Interviewer: What surface does this binder cover? The target is an archaeal DUF4145 domain-containing protein, and the binder is a 77-residue minibinder.

Target: MISEREKVQIFLMEIQDIDDQINKQEHMRALRGMRALIEGLCKEICRINGFKIPENPKIPNLSGTLISNKIIDGHMKSWFDAFYSIANEAAHNVDSGNIIDPRPEMRNGVFNTTIEIGNLLILQLITKI

Starting binder: PLTLAEFIRRNDFSPRYQLRDVFLVVEAYRSGELVFEGSSPEEQAEEIARSLAEENPGYVVPDDVKEAALRLLRAAQ

Folding the sequences together gives this model.
């Protein structure tokens, strides 16, 4: 069984991996990693607070649980929904064999904001250790 | 065991990954790999922030990251 401290370490390493992928211009891999990071962090926040995890635990449903429990506000919920739309577009294109990168300006904004949100969510996990 | 300064010098720490760096320092303390000069969690959190800044030019530990260090150190007692 993975301890709470080990989970935090794994999330912190995932952020570093995503940054490395961004620096290597592996943008689709970075977007997939960010989606997985945010989903994992939301699930862990639900678990440590005793919130019910949705049966389909994708970002819109997970963030819905978090906003209902006042873990995030409406601005962060809007960001999660926008990020999910961008990440799904990237994943859909990979799955269908089409590769369409997000526009550079939007991509840079998504990357930087997602990393900062990831760090903020990890800080919340640390408060429960 | 290492001093905090020795531990920092042996690791490639960066202000880009401040939360990871602080977490790794506290884990090394928990495992017995390093020792602090300070005896209380409060002294140790300040020691972490000071030593990272001293050993890495431009490294400034934000208050929220220092609070995370304090929480992790208190949990290690």
């Amino acid at each position: 069984m993975i301890s709470e401290r080990e989970k935090v370490q794994i999330f912190l390493m995932e952020i570093q991996d995503i940054d490395d992928q961004i620096n290597k211009q592996e943008h689709m891999r970075a977007l997939r990693g960010m989606r997985a990071l945010i989903e994992g962090l939301c699930k862990e926040i639900c678990r440590i607070n005793g919130f019910k995890i949705p049966e389909n635990p994708k970002i819109p449903n997970l963030s819905g649980t978090l906003i209902s429990n006042k873990i995030i506000d409406g601005h962060m919920k809007s960001w999660f929904d926008a990020f999910y739309s961008i990440a799904n577009e990237a994943a859909h294109n990979v799955d269908s064999g089409n590769i369409i990168d997000p526009r550079p300006e939007m991509r840079n904004g998504v990357f930087n904001t997602t990393i900062e949100i990831g760090n903020l969510l990890i800080l919340q996990l640390i408060t429960k250790i | 065991p290492l001093t905090l300064a020795e531990f920092i010098r042996r690791n490639d720490f960066s202000p880009r990954y401040q939360l990871r760096d602080v977490f790794l320092v506290v884990e090394a303390y928990r495992s017995g790999e390093l020792v602090f000069e300070g005896s209380s969690p409060e002294e140790q959190a300040e020691e972490i922030a000071r030593s990272l800044a001293e050993e890495n030019p431009g490294y400034v530990v934000p208050d929220d990251v220092k609070e995370a260090a304090l929480r992790l150190l208190r949990a290690a007692q």

Designer: It covers a mostly helical face formed by both ends of the target chain. The target's L12, L123 and I126 offer hydrophobic surface, while R5, Q9, Q16 and D19 offer charged and polar partners. All structures and binding outcomes here are computed predictions, not measurements.

Interviewer: The first step is R20->I, in binder helix 2. What happens?

Designer: It is expected to reduce affinity greatly. Isoleucine still lies against the target's L12 and Q16 but cannot make arginine's hydrogen bond to Q16, which suggests that bond matters.

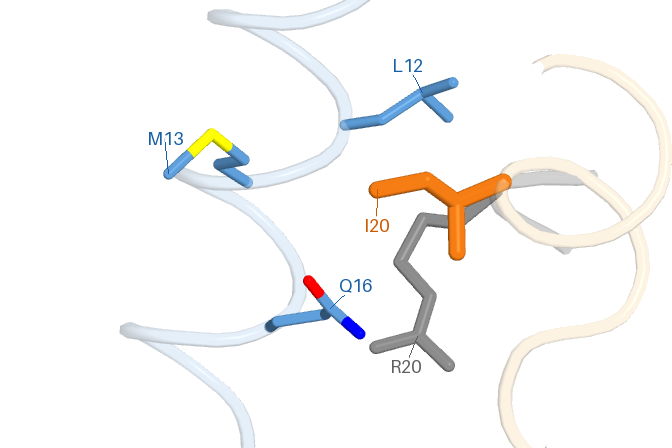
R20->I is shown near target L12, M13 and Q16, with the old side chain gray, the new one orange and target residues blue. Only one of the repeated predictions is pictured each time, with dashes for its possible hydrogen bonds; a bond that most other predictions lack is treated as absent in the text.

Interviewer: What about L19->V, F23->W and L24->K, in the same helix?

Designer: This design is predicted to bind more tightly and becomes the running best. Tryptophan's larger ring reaches the target's I126 and I129 and hydrogen-bonds to Q9. Valine keeps target L12 and L123, exchanging I122 and I126 for N119. Binder position 24 loses its marginal contact with Q9, and binder L72 its backbone hydrogen bond to R5. No single edit can take the credit.

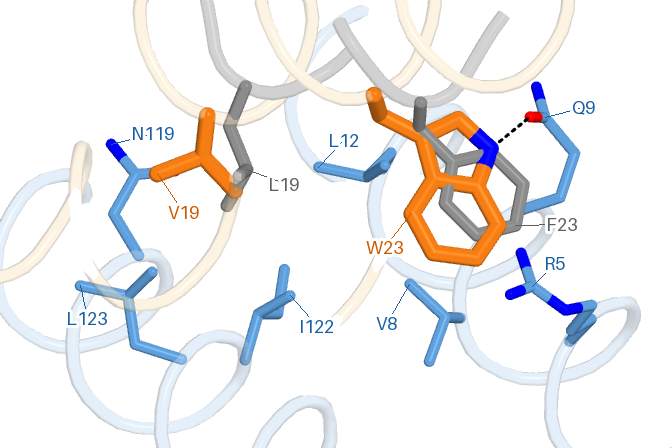
F23->W and L19->V are shown with target R5, Q9, L12, N119 and L123.

Interviewer: And R16->K, in the binder's loop?

Designer: It is expected to enhance affinity, so it carries forward. Lysine keeps the salt bridge to target D19, without arginine's packing there or its hydrogen bond to N112. These contacts do not explain the gain.

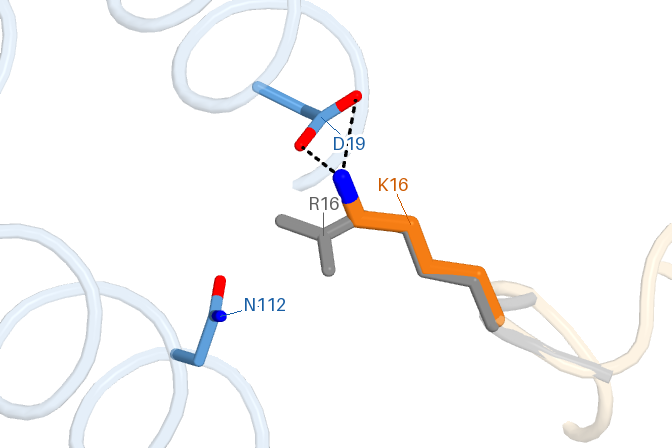
R16->K is shown beside target D19 and N112.

Interviewer: How does R20->H fare with L72->W and A76->M in helix 4?

Designer: That variant is predicted to bind far more weakly, and cannot be placed reliably on the target. Beforehand, R20 bonds to target Q16, L72 rests on I126 and I129, and A76 grazes R5. A lost bond or added bulk could be responsible.

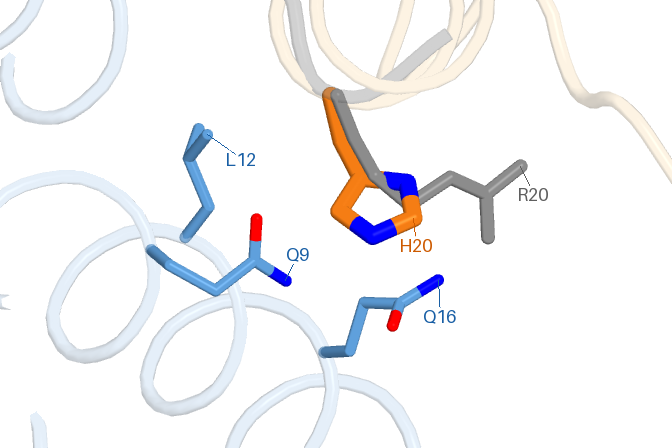
R20->H is shown with target Q9, L12 and Q16.

Interviewer: What does R71->P do?

Designer: A large reduction in affinity is expected. Arginine lies against target I126 and T127 and hydrogen-bonds to the T127 backbone. Proline only brushes T127, and binder A68 loses I126, although K16 gains packing on D19. Lacking a backbone NH, proline may also distort helix 4.

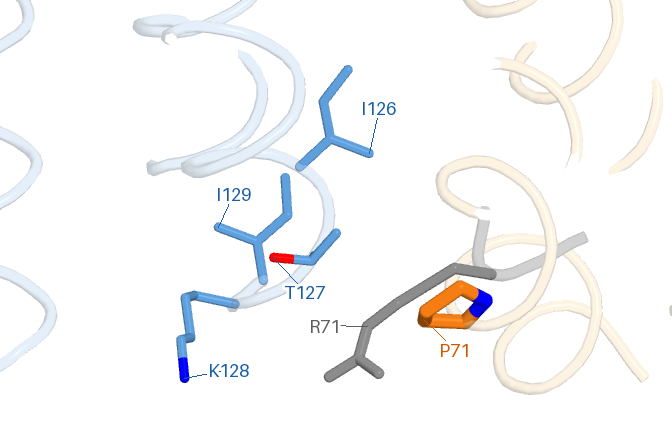
R71->P is shown beside target residues I126 through I129.

Interviewer: Suppose the edit is V19->I?

Designer: The binder is predicted to bind more weakly. Isoleucine retains target N119 and L123 but loses L12, while binder W23 loses I126. The side chain remains hydrophobic, so its shape probably fits less well.

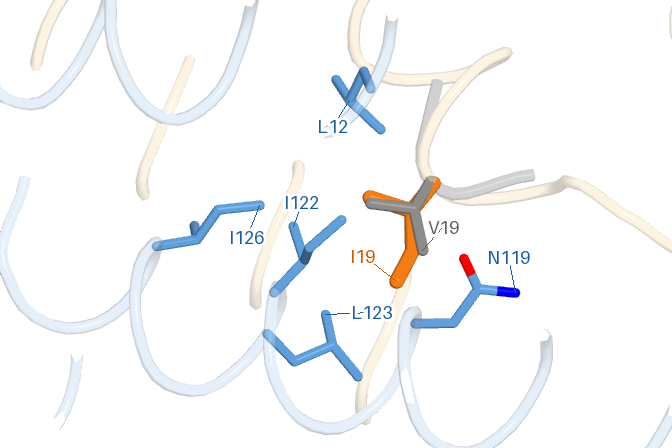
V19->I is shown among target L12, N119, L123 and I126.

Interviewer: And V19->A?

Designer: This is expected to reduce affinity sharply. Alanine touches target L123 and makes a backbone hydrogen bond to N119, but loses L12, and binder D64 comes off L123. A lone methyl group seems too short to span the site.

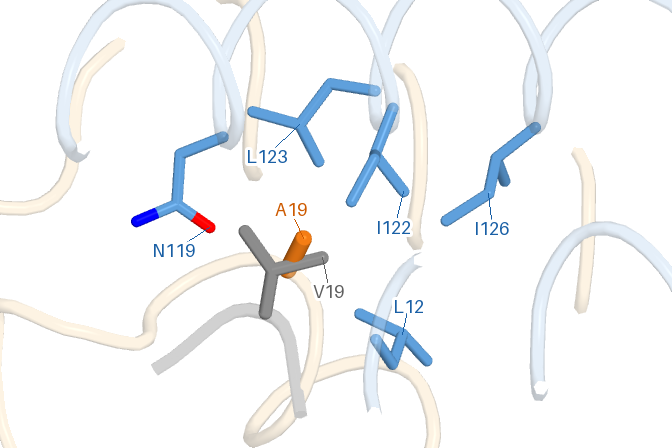
V19->A is shown among target L12, N119, I122 and L123.

Interviewer: What comes of Y17->L, in the loop?

Designer: The design is predicted to bind more tightly, and L17 joins the running best. Tyrosine lies against target Q16 and D19 and hydrogen-bonds to D19, whereas leucine contacts I15 and D19. Binder K16 also gains a backbone hydrogen bond to N119, and R20 settles against L12. Together these may outweigh the lost bond.

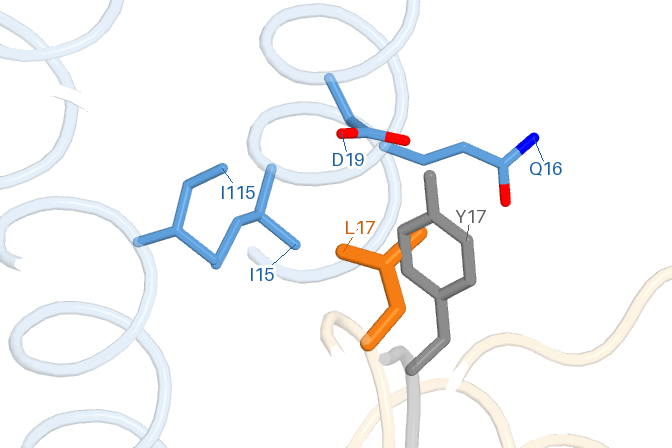
Y17->L is shown with target I15, Q16 and D19.

Interviewer: How about V19->H, R30->K and D64->F together?

Designer: They are expected to reduce affinity greatly, leaving no dependable binding arrangement. In the running best, V19 and D64 both touch target L123, and R30 lies against R5. Polar histidine may suit valine's largely hydrophobic site poorly, but the step does not isolate it.

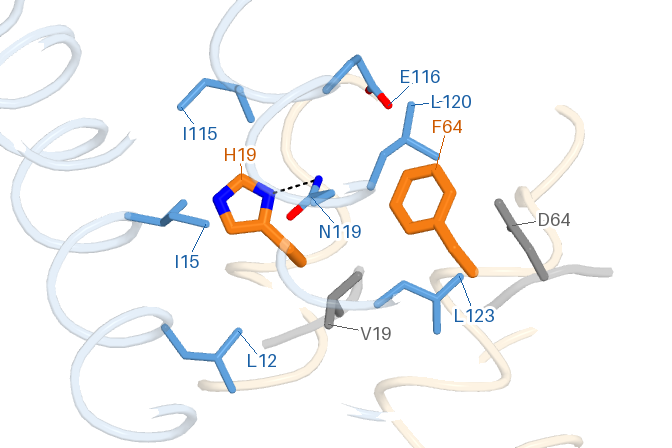
V19->H and D64->F are shown with target L12, N119, L120 and L123.

Interviewer: What happens with K16->L?

Designer: Predicted affinity is about the same, so K16 stays. Leucine gives up the salt bridge to target D19, keeps the backbone bond to N119, and rests against N112, I115 and E116. The new packing may compensate for the lost charge pair.

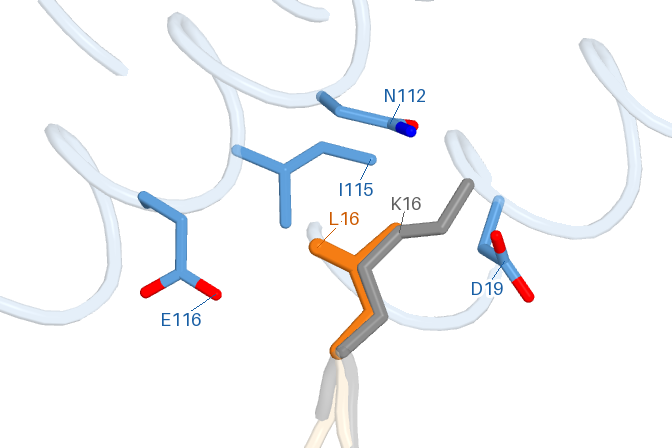
K16->L is shown near target D19, N112, I115 and E116.

Interviewer: And the combination of R20->K, E27->D and A68->P?

Designer: It is predicted to bind much more weakly, and its placement is uncertain. The original residues supply the hydrogen bond to target Q16, a salt bridge to R5 and contact with I126, respectively. Lysine and aspartate preserve charge but shorten reach, and proline may bend helix 4. Any of these could contribute.

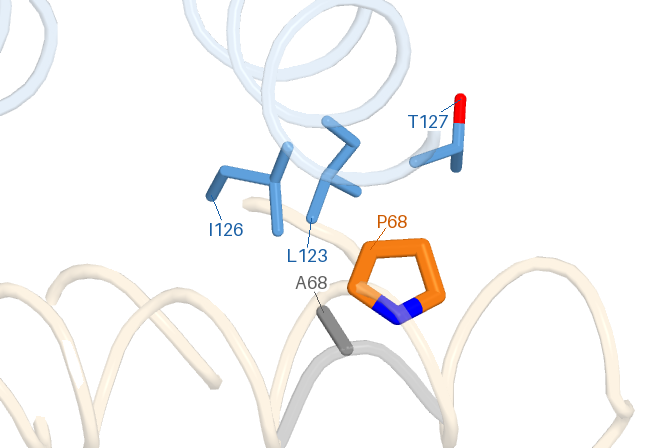
A68->P is shown beside target L123, I126 and T127.

Interviewer: What if R20->K comes with E27->N and R30->Y?

Designer: Affinity is again expected to fall steeply, with no trustworthy pose. Tyrosine removes a positive charge near target R5, but asparagine cannot keep the salt bridge to it, and lysine may not reproduce arginine's bond to Q16. Their effects cannot be separated.

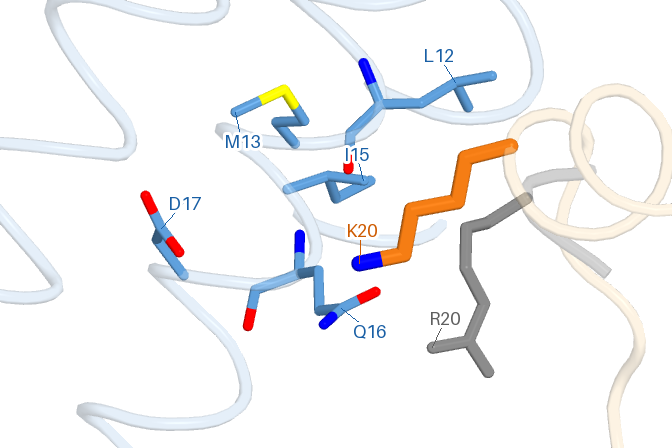
R20->K is shown near target L12 and Q16, with the variant laid onto the earlier design's pose.

Interviewer: Where does L17->M lead?

Designer: To little change in predicted affinity, so L17 remains. Methionine keeps target I15 and D19 and adds Q16, while binder R20 loses L12. Either hydrophobic side chain appears to serve.

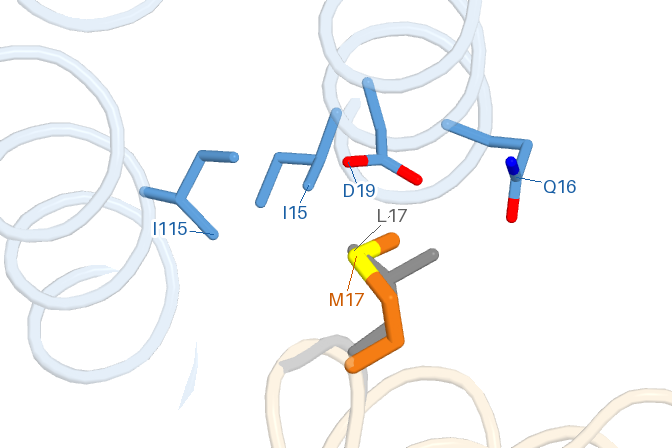
L17->M is shown with target I15, Q16 and D19.

Interviewer: What about L72->R?

Designer: The variant is predicted to bind far more weakly. Leucine covers target I126 and I129, whereas arginine only skims R5. The binder shifts, pulling its V19 off L12 and L123 and its R30 off R5. This hydrophobic patch probably accommodates a charge poorly.

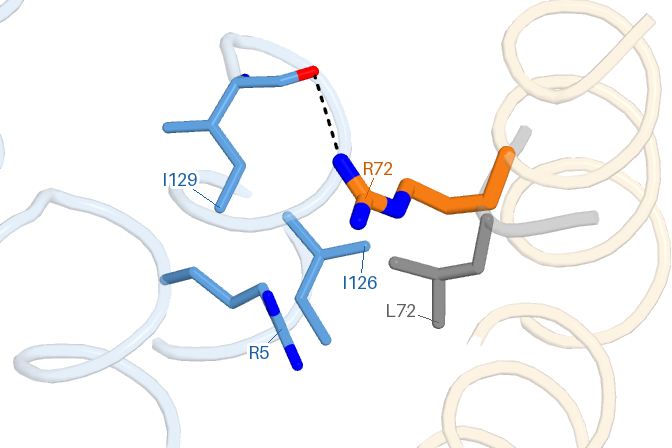
L72->R is shown near target R5, I126 and I129.

Interviewer: And V65->W, also in helix 4?

Designer: That edit is expected to reduce affinity substantially. Valine hardly reaches target L123, while tryptophan presses on it and N119. Binder L17 gains Q16, but V19 trades L123 for I122 and L72 loses I129. The bulky ring may make its contacts at the expense of the surrounding fit.

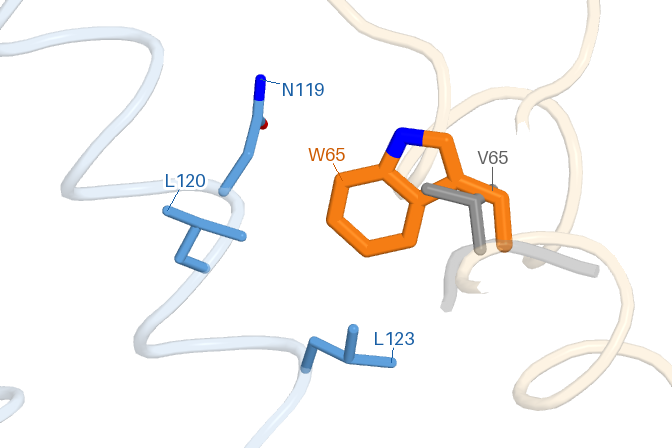
V65->W is shown beside target N119, L120 and L123.

Interviewer: What does K16->R do in this background?

Designer: Affinity is predicted to stay roughly level, and K16 is kept. Arginine retains the links to target D19 and N119, adds hydrogen bonds to N23 and N112, and touches I115. More contacts need not mean tighter predicted binding. Lysine's earlier advantage may depend on having tyrosine at binder position 17.

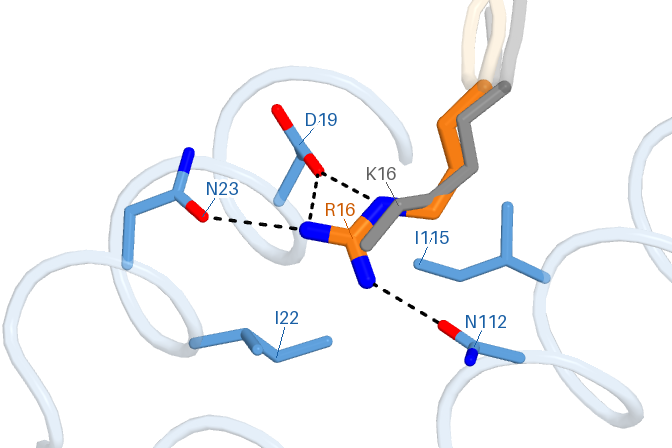
K16->R is shown with target D19, N23, N112 and I115.

Interviewer: How do V19->I, E27->G and R71->F fare?

Designer: The design is predicted to bind much more weakly, with no reliable placement. V19->I is already unfavorable alone. Glycine cannot form the salt bridge to target R5, and phenylalanine's side chain cannot replace arginine's hydrogen bonds to the backbone of I126, T127 and I129. All three may contribute.

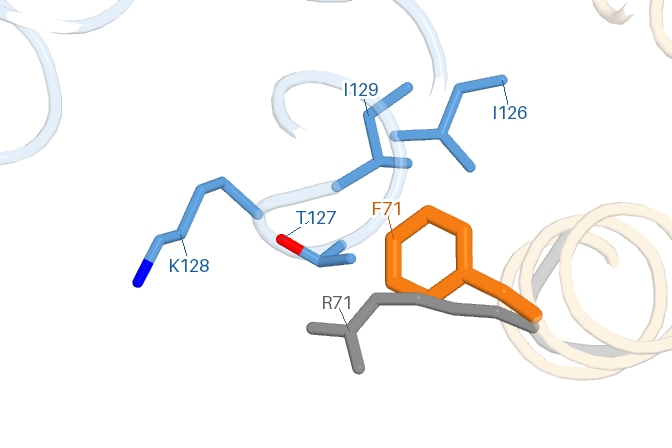
R71->F is shown beside target I126 through I129, with the variant laid onto the earlier design's pose.

Interviewer: Which design is best overall?

Designer: The one carrying R16->K, Y17->L, L19->V, F23->W and L24->K. It is predicted to bind far more tightly than the start, with a confidently modelled interface.

Final binder: PLTLAEFIRRNDFSPKLQVRDVWKVVEAYRSGELVFEGSSPEEQAEEIARSLAEENPGYVVPDDVKEAALRLLRAAQ

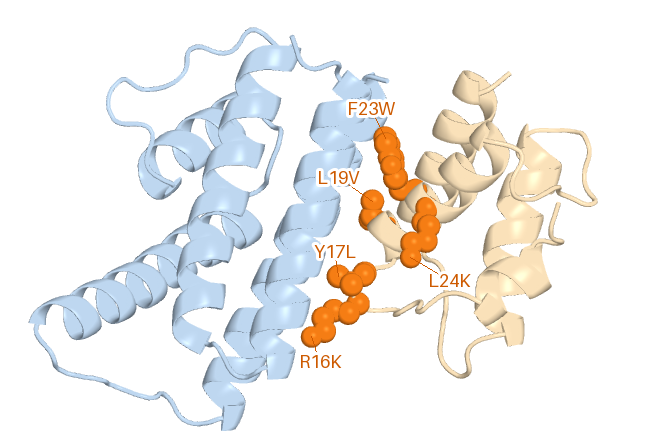
The final complex is shown with the target pale blue, the binder pale orange and side chains that differ from the start as orange spheres.

Interviewer: So what does this target want from a binder?

Designer: The predictions favor a closely fitted hydrophobic center. The binder's V19 spans target L12 and L123, its W23 reaches from L12 to I126 and I129, and its L72 covers those two isoleucines. In the binder's loop, leucine or methionine at 17 meets target I15, while position 16 accepts lysine, arginine or leucine.

Around that center, they favor long polar side chains on the binder: R20 for target Q16, R71 for the backbone at the target's C terminus, and probably E27 for R5, though E27 never changes alone. They argue against alanine or isoleucine at binder position 19, isoleucine at 20, a bulky ring at 65, a positive charge at 72 and proline in helix 4.